Mutating a nanobody against a bacterial DUF2007 domain-containing protein

This site on a bacterial DUF2007 domain-containing protein mixes small hydrophobic side chains with acidic and basic ones, spread over helices, a strand and loops. The chemical problem is to cover the nonpolar surface while giving partners to any polar groups that lose their water.

The target sequence is: MPLAMVREYSTRIDADVARLALEAEGIPAVLFDAGVSSLGLGPIASARLMVDESDVDRAKKILDGATA

The binder is a nanobody (VHH), which starts as: EVQLLESGGGLVQPGGSLRLSCAASGFNISNYFMSWVRQAPGKGPEWVSGINWISGRTYYARSVKGRFTISRDNSKNTLYLQMNSLRAEDTAVYYCARLASPSDTTDGGKFELYRGQGTLVTVSS

The predicted pose of the binder on its target:
């Protein structure tokens, strides 16, 4: 199944917190280095949060929290 | 405006205990995945613990599992970290953190955690 990006985070630790939130809700997620996707930033600060393409909308809803 | 205010840090001997508090304002902590993150002097930040907003299920980094307990009091809008059996390597500034929502992101498309100012925990050997 193809992976799609849910969010890009400024730091890897921010992305890891988000990944853990998705895993807690039963959505498998992985982190990719944003350096590949950002060109010129390198594999240092940013990270992409990736899920199965079919989970993208649900993942975004979970990460937004219980919105008003 | 989202604000997080950590407190309860201090100097403690190895094997000791501390309880950290994080008073939140501008949002309800019961609506978000909340976390503790720490940063030791001269090192990068490390995720410590998290709590799911719906189920209250808790999660821990391997280095602290069995010693630390995350909890919350939704009526006081406050997150806690009970730290037991403290070790020298637990010395760090501890931050509580919330995931950003889409309305909170910068126009650059990158998301960040909201973090407080931190509270210093020093475990003297």
């Amino acid at each position: 199944m193809p992976l799609a990006m849910v969010r890009e985070y400024s730091t890897r630790i921010d992305a890891d917190v988000a990944r853990l939130a998705l895993e807690a809700e039963g959505i498998p997620a992985v982190l990719f280095d944003a350096g590949v996707s950002s060109l010129g930033l390198g594999p240092i600060a940013s990270a992409r949060l990736m899920v199965d393409e079919s989970d993208v909308d649900r993942a975004k809803k979970i990460l937004d929290g219980a919105t008003a | 405006e989202v604000q997080l205010l950590e407190s309860g840090g201090g100097l403690v001997q190895p094997g000791g205990s501390l309880r950290l508090s994080c008073a939140a304002s501008g949002f309800n902590i019961s609506n978000y995945f909340m976390s503790w993150v720490r940063q030791a002097p001269g090192k990068g930040p490390e995720w410590v613990s998290g709590i799911n907003w719906i189920s209250g299920r808790t999660y821990y980094a391997r280095s602290v599992k069995g010693r630390f307990t995350i909890s919350r009091d939704n009526s006081k809008n406050t997150l806690y970290l009970q730290m037991n059996s403290l070790r020298a390597e637990d010395t760090a500034v501890y931050y509580c953190a919330r995931l950003a929502s889409p309305s909170d992101t910068t126009d650059g498309g990158k998301f960040e955690l909201y973090r407080g100012q931190g509270t210093l925990v020093t475990v003297s050997s």

Every statement about binding derives from a predicted interface, so structures and outcomes alike are computed, not measured. Numbering runs sequentially along each chain and follows no antibody scheme. All mutations are in the binder, and each variant is made from and compared with the best design so far, the incumbent. The starting design has no reliable placement on the target, so its contacts are unknown.

The first variant is Tyr32→Met, which trades an aromatic ring in CDR1 for a flexible thioether. Predicted binding stays about the same, and the starting design remains the incumbent. Met32 only grazes target Asp64, probably too little contact to matter.

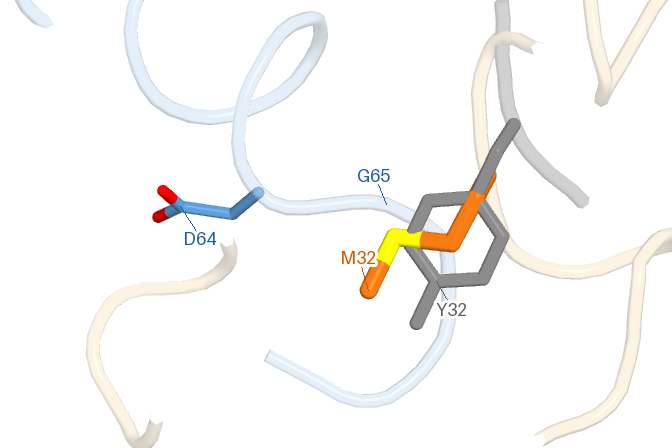
Tyr32→Met is shown with the old side chain in gray, the new one in orange, and target Asp64 and Gly65 in blue. Throughout, dashed lines are the polar contacts of just the one model drawn; only those that persist from model to model count as bonds in the text.

Pro102→Asp puts a negative charge in CDR3, in place of a proline with no known partner. The mutation is computed to be neutral and is dropped. The binder still lacks a dependable pose, so no contact explains the result.

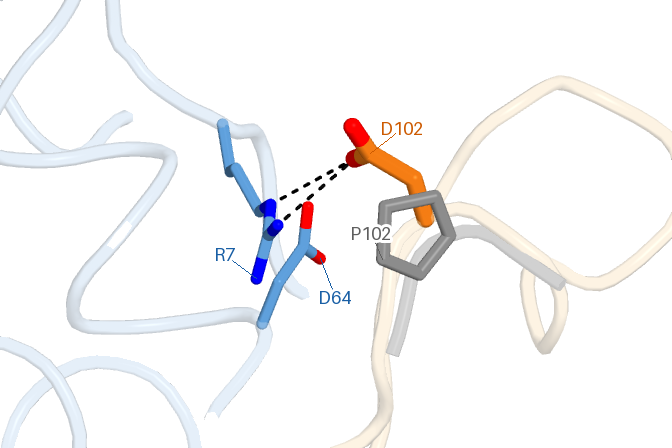
Pro102→Asp is shown with target Arg7 and Asp64.

Asn31→Ser shortens a polar CDR1 side chain whose contacts are unknown. In silico it runs level with the incumbent, which stays. Ser31 cannot be placed against the target with any confidence either.

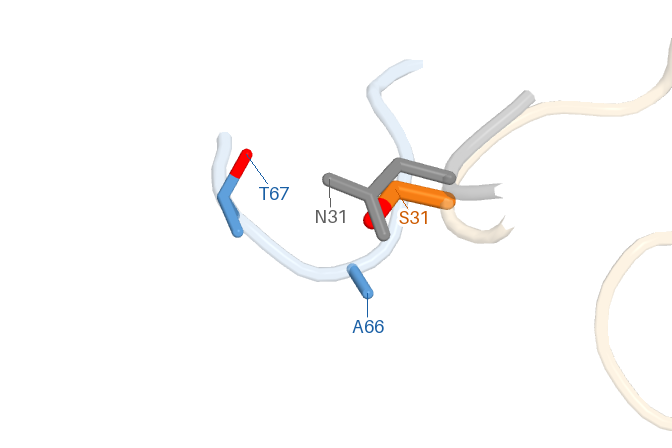
Asn31→Ser appears with target Ala66 and Thr67.

Phe33→Leu in CDR1 comes with Lys110→Asp and Leu113→Pro in CDR3, all at positions without assigned contacts. The combination is predicted to diminish binding and is discarded. It removes a ring, reverses a charge and takes away a backbone NH, but with the pose unresolved, none of these can be singled out.

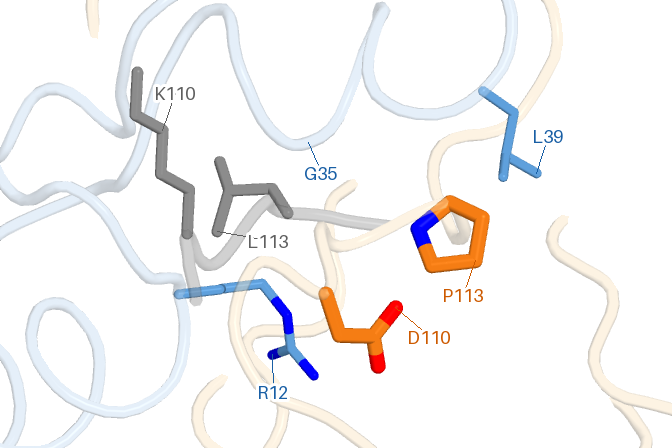
Lys110→Asp and Leu113→Pro are shown with target Arg12, Gly35 and Leu39, the old binder laid onto the new pose.

Ala100→Leu, Lys110→Tyr and Leu113→Lys add bulk to CDR3 and move a positive charge along it, again replacing residues with no known partners. This variant underperforms in silico and is set aside. Its placement is too uncertain to supply a reason.

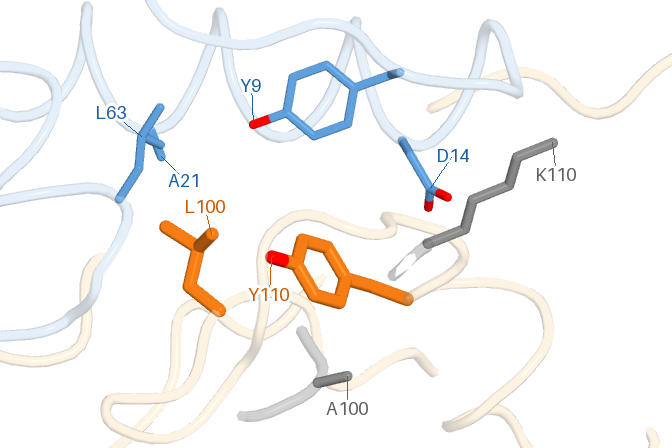
Lys110→Tyr and Ala100→Leu appear with target Tyr9, Asp14, Ala21 and Leu63, the old binder overlaid on the new pose.

Ser35→Met, Tyr59→Val and Lys110→His alter one residue in each CDR, none with established contacts. Together they are computed to be unfavorable, so the incumbent stands. No trustworthy pose emerges to show which mutation is responsible.

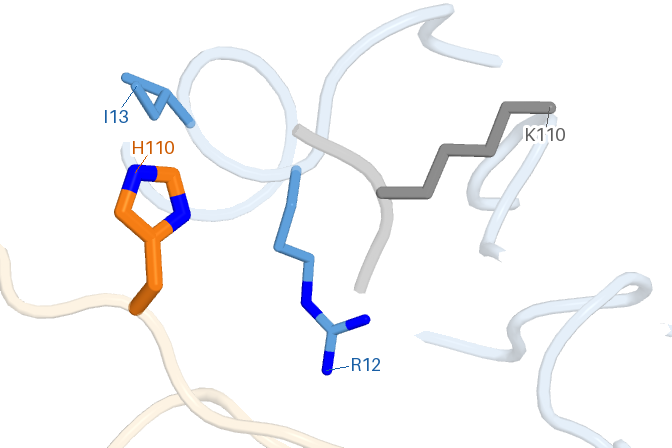
Lys110→His is shown with target Arg12 and Ile13, the old binder superposed on the new pose.

Tyr59→Ala cuts a CDR2 ring of unknown role back to a methyl group. The prediction hardly moves, and the tyrosine is retained. Since neither design docks convincingly, this says little about what the ring could do in a formed interface.

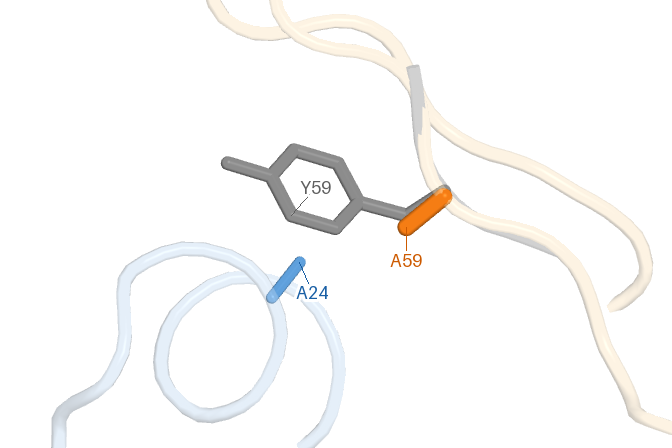
Tyr59→Ala appears with target Ala24, the old binder laid onto the new pose.

Trp53→Met replaces a bulky CDR2 indole, also without assigned contacts, with a slimmer hydrophobic chain. Computed binding is essentially unchanged, and the mutation is not kept. The pose remains uncertain and offers no explanation.

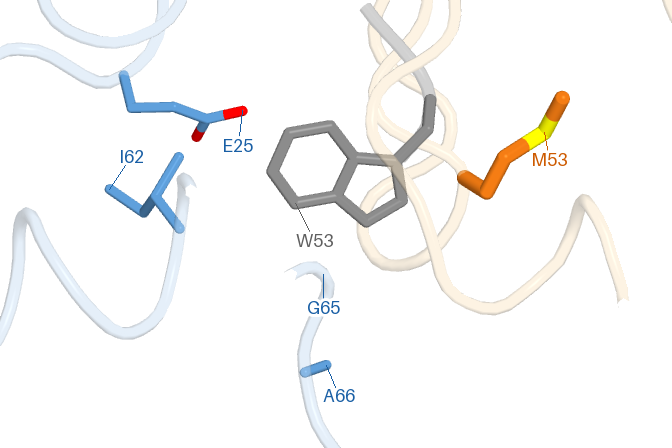
Trp53→Met is shown with target Glu25, Ile62, Gly65 and Ala66.

Pro102→Asn puts a neutral amide in place of the CDR3 proline, which has no known partner. The mutation is predicted to boost binding, and this variant becomes the incumbent. The Asn102 side chain hydrogen-bonds to target Arg7 and to the backbone of target Lys60. The residue also rests against target Asp64 and bonds to it through its own backbone. Leaving proline frees a backbone NH, but aspartate does that too and brings no gain. The likely difference is that an amide both donates and accepts hydrogen bonds without putting a negative charge beside target Asp64.

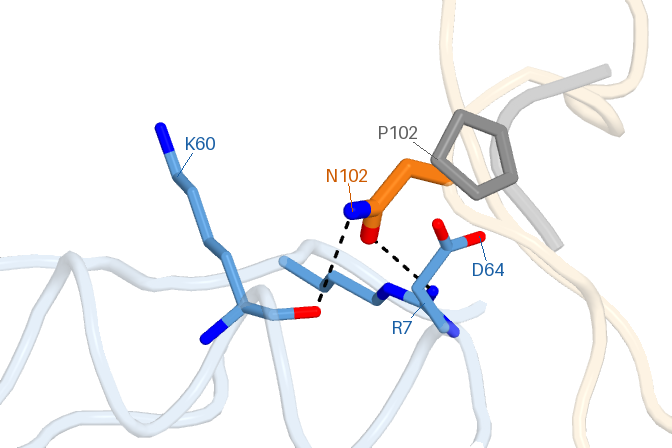
Pro102→Asn is shown with target Arg7, Lys60 and Asp64.

Phe33→Trp enlarges a CDR1 ring that lies against target Val17 and Ala21. The variant outperforms the incumbent in silico and replaces it, carrying both Trp33 and Asn102. The indole covers target Ala21 and Ala24, a turn further along the helix. Alanines leave a low, nonpolar surface, which plausibly suits a broad ring in this version of the binder.

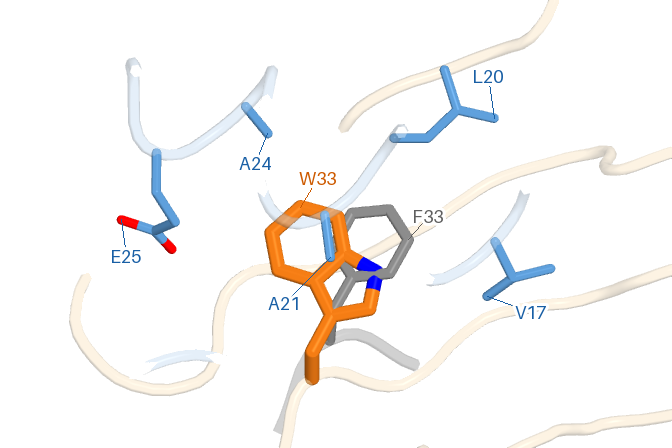
Phe33→Trp appears with target Val17, Leu20, Ala21, Ala24 and Glu25.

Asn102→Ala removes the amide that bonds to target Arg7 and the target Lys60 backbone. The change is computed to be unfavorable, and Asn102 stays. Ala102 keeps the backbone hydrogen bond to target Asp64, and binder Ser101 now leans on that aspartate, but the side-chain bonds are gone. This suggests that the amide itself contributes, beyond the mere absence of proline.

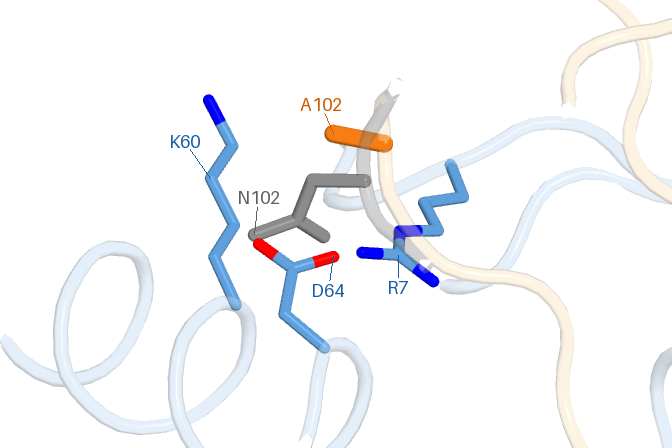
Asn102→Ala is shown with target Arg7, Lys60 and Asp64.

Asn52→Tyr places a large ring in CDR2, where the asparagine hydrogen-bonds to target Glu25. It is predicted to diminish binding and is dropped. Tyr52 still bonds to target Glu25 and adds packing against it, so the contacts do not explain the loss. The ring may be harder to accommodate than the compact amide.

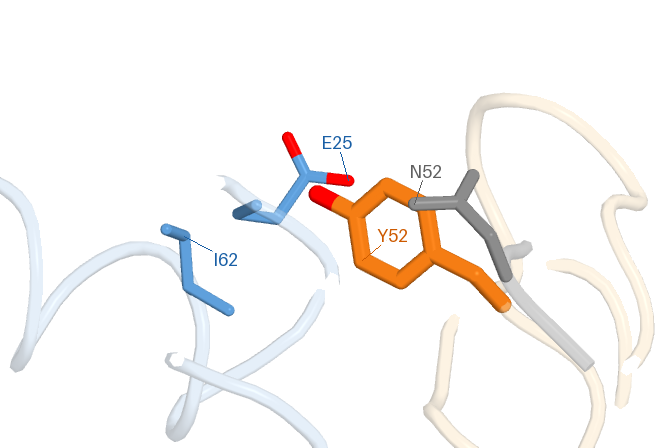
Asn52→Tyr appears with target Glu25 and Ile62.

Trp33→Phe, Ala100→Gly and Phe111→Tyr are made together. In the incumbent, Trp33 covers target Ala21 and Ala24, and the Ala100 backbone bonds to target Arg7. Phe111, in CDR3, lies on target Arg7 and Tyr9 while pairing backbone to backbone with target Glu8 and Ser10. The variant underperforms by a wide margin in silico and is discarded. Phe33 reaches only target Ala21, Gly100 bonds instead to the backbone of target Leu63, and Tyr111 adds a hydrogen bond to target Arg7. Binder Asn102, though unchanged, loses its hydrogen bonds. A shift in CDR3 is a likely cause, but no single mutation can be blamed from this variant.

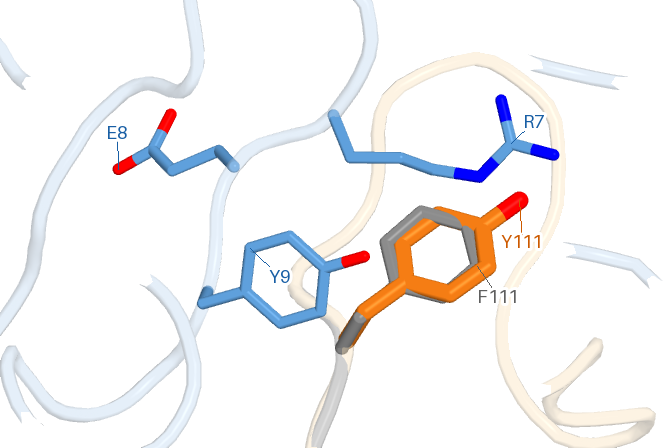
Phe111→Tyr is shown with target Arg7, Glu8 and Tyr9.

The next variant combines Ile29→Phe, Ser101→Thr and Phe111→Tyr. Ile29 in CDR1 has no lasting contact with the target, Ser101 in CDR3 brushes target Arg7 and Asp64, and Phe111 lies along the target strand. The set is computed to be strongly unfavorable, leaving the incumbent in place. Phe29 finds no steady partner, Thr101 presses on target Asp64, and Tyr111 keeps the old ring's contacts. Elsewhere, binder Asn102 loses its bond to target Lys60 and its packing on target Asp64. Target Asp14 loses a bond from the binder's Leu113 backbone and now has the like charge of binder Glu112 nearby. The cost appears to be spread along CDR3.

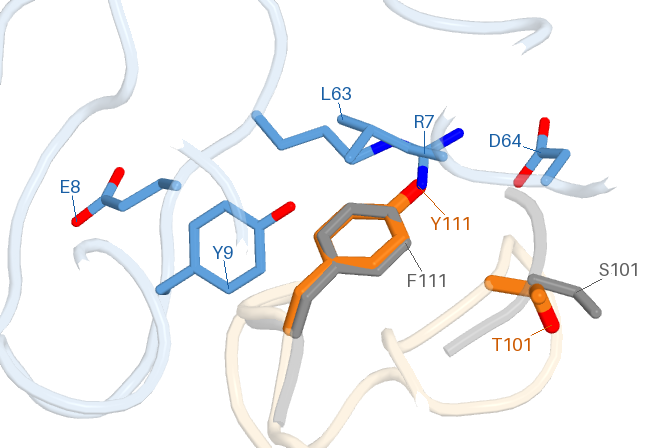
Phe111→Tyr and Ser101→Thr appear with target Arg7, Glu8, Tyr9, Leu63 and Asp64.

Ala100→Gly, Ser101→Thr and Phe111→Tyr change CDR3 residues that all meet target Arg7, through a backbone bond, a light touch and ring packing, respectively. Together they are predicted to diminish binding sharply, and none is kept. Gly100 pairs with the backbone of target Leu63, Thr101 skims target Arg7, Leu63 and Asp64, and Tyr111 holds the strand contacts. Binder Asn102 again loses its hydrogen bonds, which suggests that they depend on the shape of the surrounding loop.

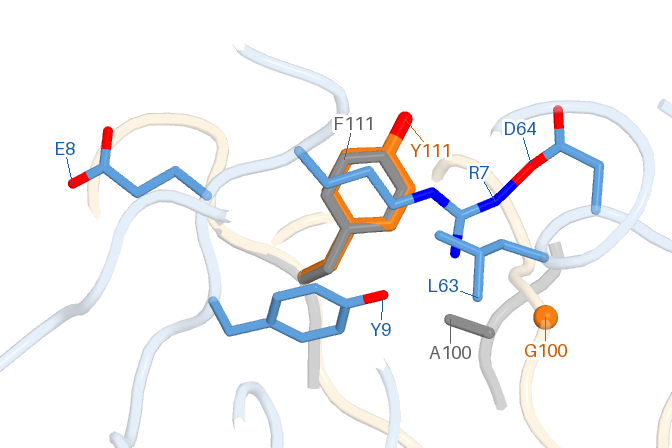
Phe111→Tyr and Ala100→Gly are shown with target Arg7, Glu8, Tyr9, Leu63 and Asp64.

Phe111→Tyr alone adds a hydroxyl to the ring resting on target Arg7 and Tyr9. In silico it underperforms, though less severely than the triple mutants containing it, and the incumbent stands. Packing and backbone pairing are preserved, so the contacts give no reason for the drop. The companion mutations probably account for part of those larger losses.

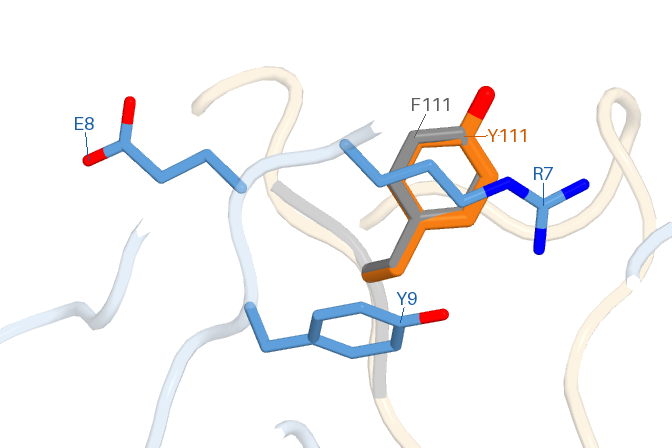
Phe111→Tyr appears with target Arg7, Glu8 and Tyr9.

Trp33→Phe, Trp53→Ala and Phe111→Tyr change an aromatic residue in each CDR. Beforehand, Trp33 sits on target Ala21 and Ala24, Trp53 on target Gly65, and Phe111 on target Arg7 and Tyr9. The combination is computed to be favorable, and all three mutations join Asn102 in the new incumbent. Phe33 now spans target Val17, Leu20, Ala21 and Ala24, Ala53 makes no consistent contact, and Tyr111 retains the strand contacts. Phenylalanine at 33 and tyrosine at 111 each fare less well when compared singly, so context seems to matter. Removing the bulk at 53 may let the smaller ring at 33 settle along the helix, but Trp53→Ala is not tested alone, and the gain belongs to the set.

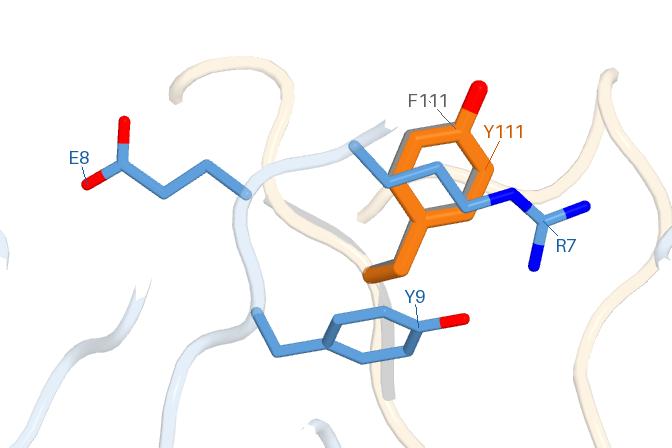
Phe111→Tyr is drawn with target Arg7, Glu8 and Tyr9.

Ser101→Thr, Asn102→Glu and Lys110→Arg all fall in CDR3. Ser101 lightly touches target Arg7 and Asp64, Asn102 links target Arg7, Lys60 and Asp64, and Lys110 lies against target Glu8, Ser10 and Ser46. The variant underperforms heavily in silico and is dropped. Arg110 gains a salt bridge to target Glu8, Thr101 packs against target Asp64, and binder Leu99 reaches target Leu63. However, Glu102 keeps only the backbone bond to target Asp64 and brings its own negative charge close to that residue. The salt bridge from binder Arg115 to target Asp14 also disappears. Repulsion and lost polar contacts plausibly outweigh the gains, although the mutations' effects cannot be separated.

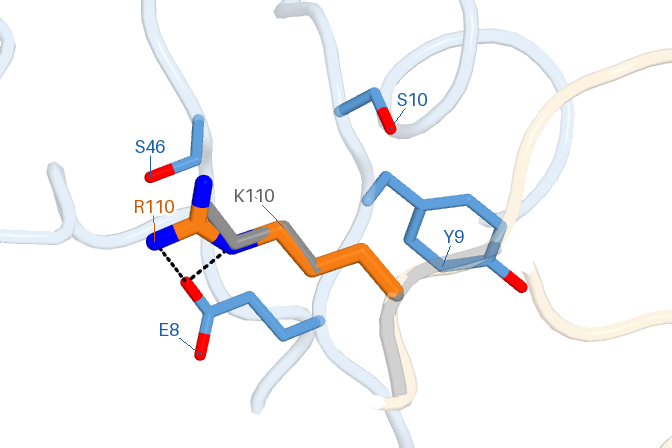
Lys110→Arg is shown with target Glu8, Tyr9, Ser10 and Ser46.

Ala100→Gly removes a single methyl group from the CDR3 residue whose backbone bonds to target Arg7. This is predicted to diminish binding greatly, and Ala100 stays. Gly100 loses that bond and only grazes target Leu63, while binder Asn102 loses its bond to the target Lys60 backbone. New contacts from binder Leu99 to target Leu63 and from the binder's Tyr111 backbone to target Ser10 do not compensate. Glycine allows many more backbone conformations than alanine, so the methyl probably helps to hold the loop's shape. That reading also fits both earlier variants containing Gly100.

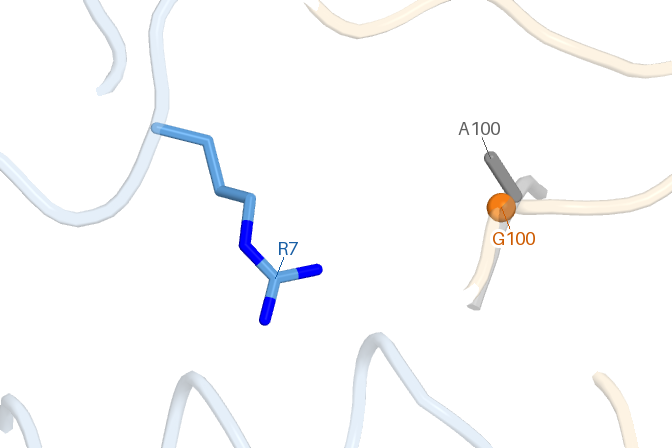
Ala100→Gly appears with target Arg7.

The best design overall is the incumbent produced by Trp33→Phe, Trp53→Ala and Phe111→Tyr. Position 33 is back to its original phenylalanine, so the net changes from the start are Trp53→Ala, Pro102→Asn and Phe111→Tyr. It far outperforms the starting design in silico, although its interface is predicted with only moderate confidence.

Its sequence is: EVQLLESGGGLVQPGGSLRLSCAASGFNISNYFMSWVRQAPGKGPEWVSGINAISGRTYYARSVKGRFTISRDNSKNTLYLQMNSLRAEDTAVYYCARLASNSDTTDGGKYELYRGQGTLVTVSS

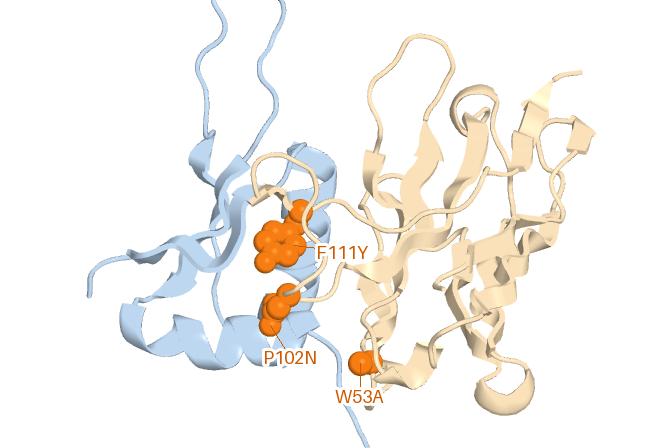
The whole final complex is shown with the target in pale blue, the binder in pale orange, and the side chains that differ from the start as orange spheres.

The predictions favor a binder whose CDR3 ties the target's strand to the helix bearing target Lys60 and Asp64. The clearest preferences are a neutral amide at binder position 102, bonding to target Arg7 and the target Lys60 backbone, and alanine over glycine at binder position 100. Further along the loop, an aromatic residue at 111 covers target Arg7 and Tyr9 while its backbone pairs with target Glu8 and Ser10. Binder Lys110 and Glu112 flank it, and target Asp14 is met by the binder's Leu113 backbone and the positive charge of framework Arg115.

On the target's nonpolar helix face, from Ile13 to Ala24, the models favor hydrophobic cover: an aromatic ring at binder position 33, surrounded by binder Pro45, Trp47, Tyr59 and Leu99. The preferred rings at 33 and 111 appear to depend on the rest of the binder, so they are best judged together with the size of residue 53. At the rim, compact Asn52 is preferred to tyrosine as the partner of target Glu25, while binder Asn31, Tyr32 and Ile54 meet the target loop at Gly65 and Ala66.

The predictions argue against glycine at 100, against losing the amide at 102 and, less directly, against an acidic side chain beside target Asp64. An added salt bridge or packing contact is not expected to help if the existing CDR3 hydrogen bonds are lost along the way.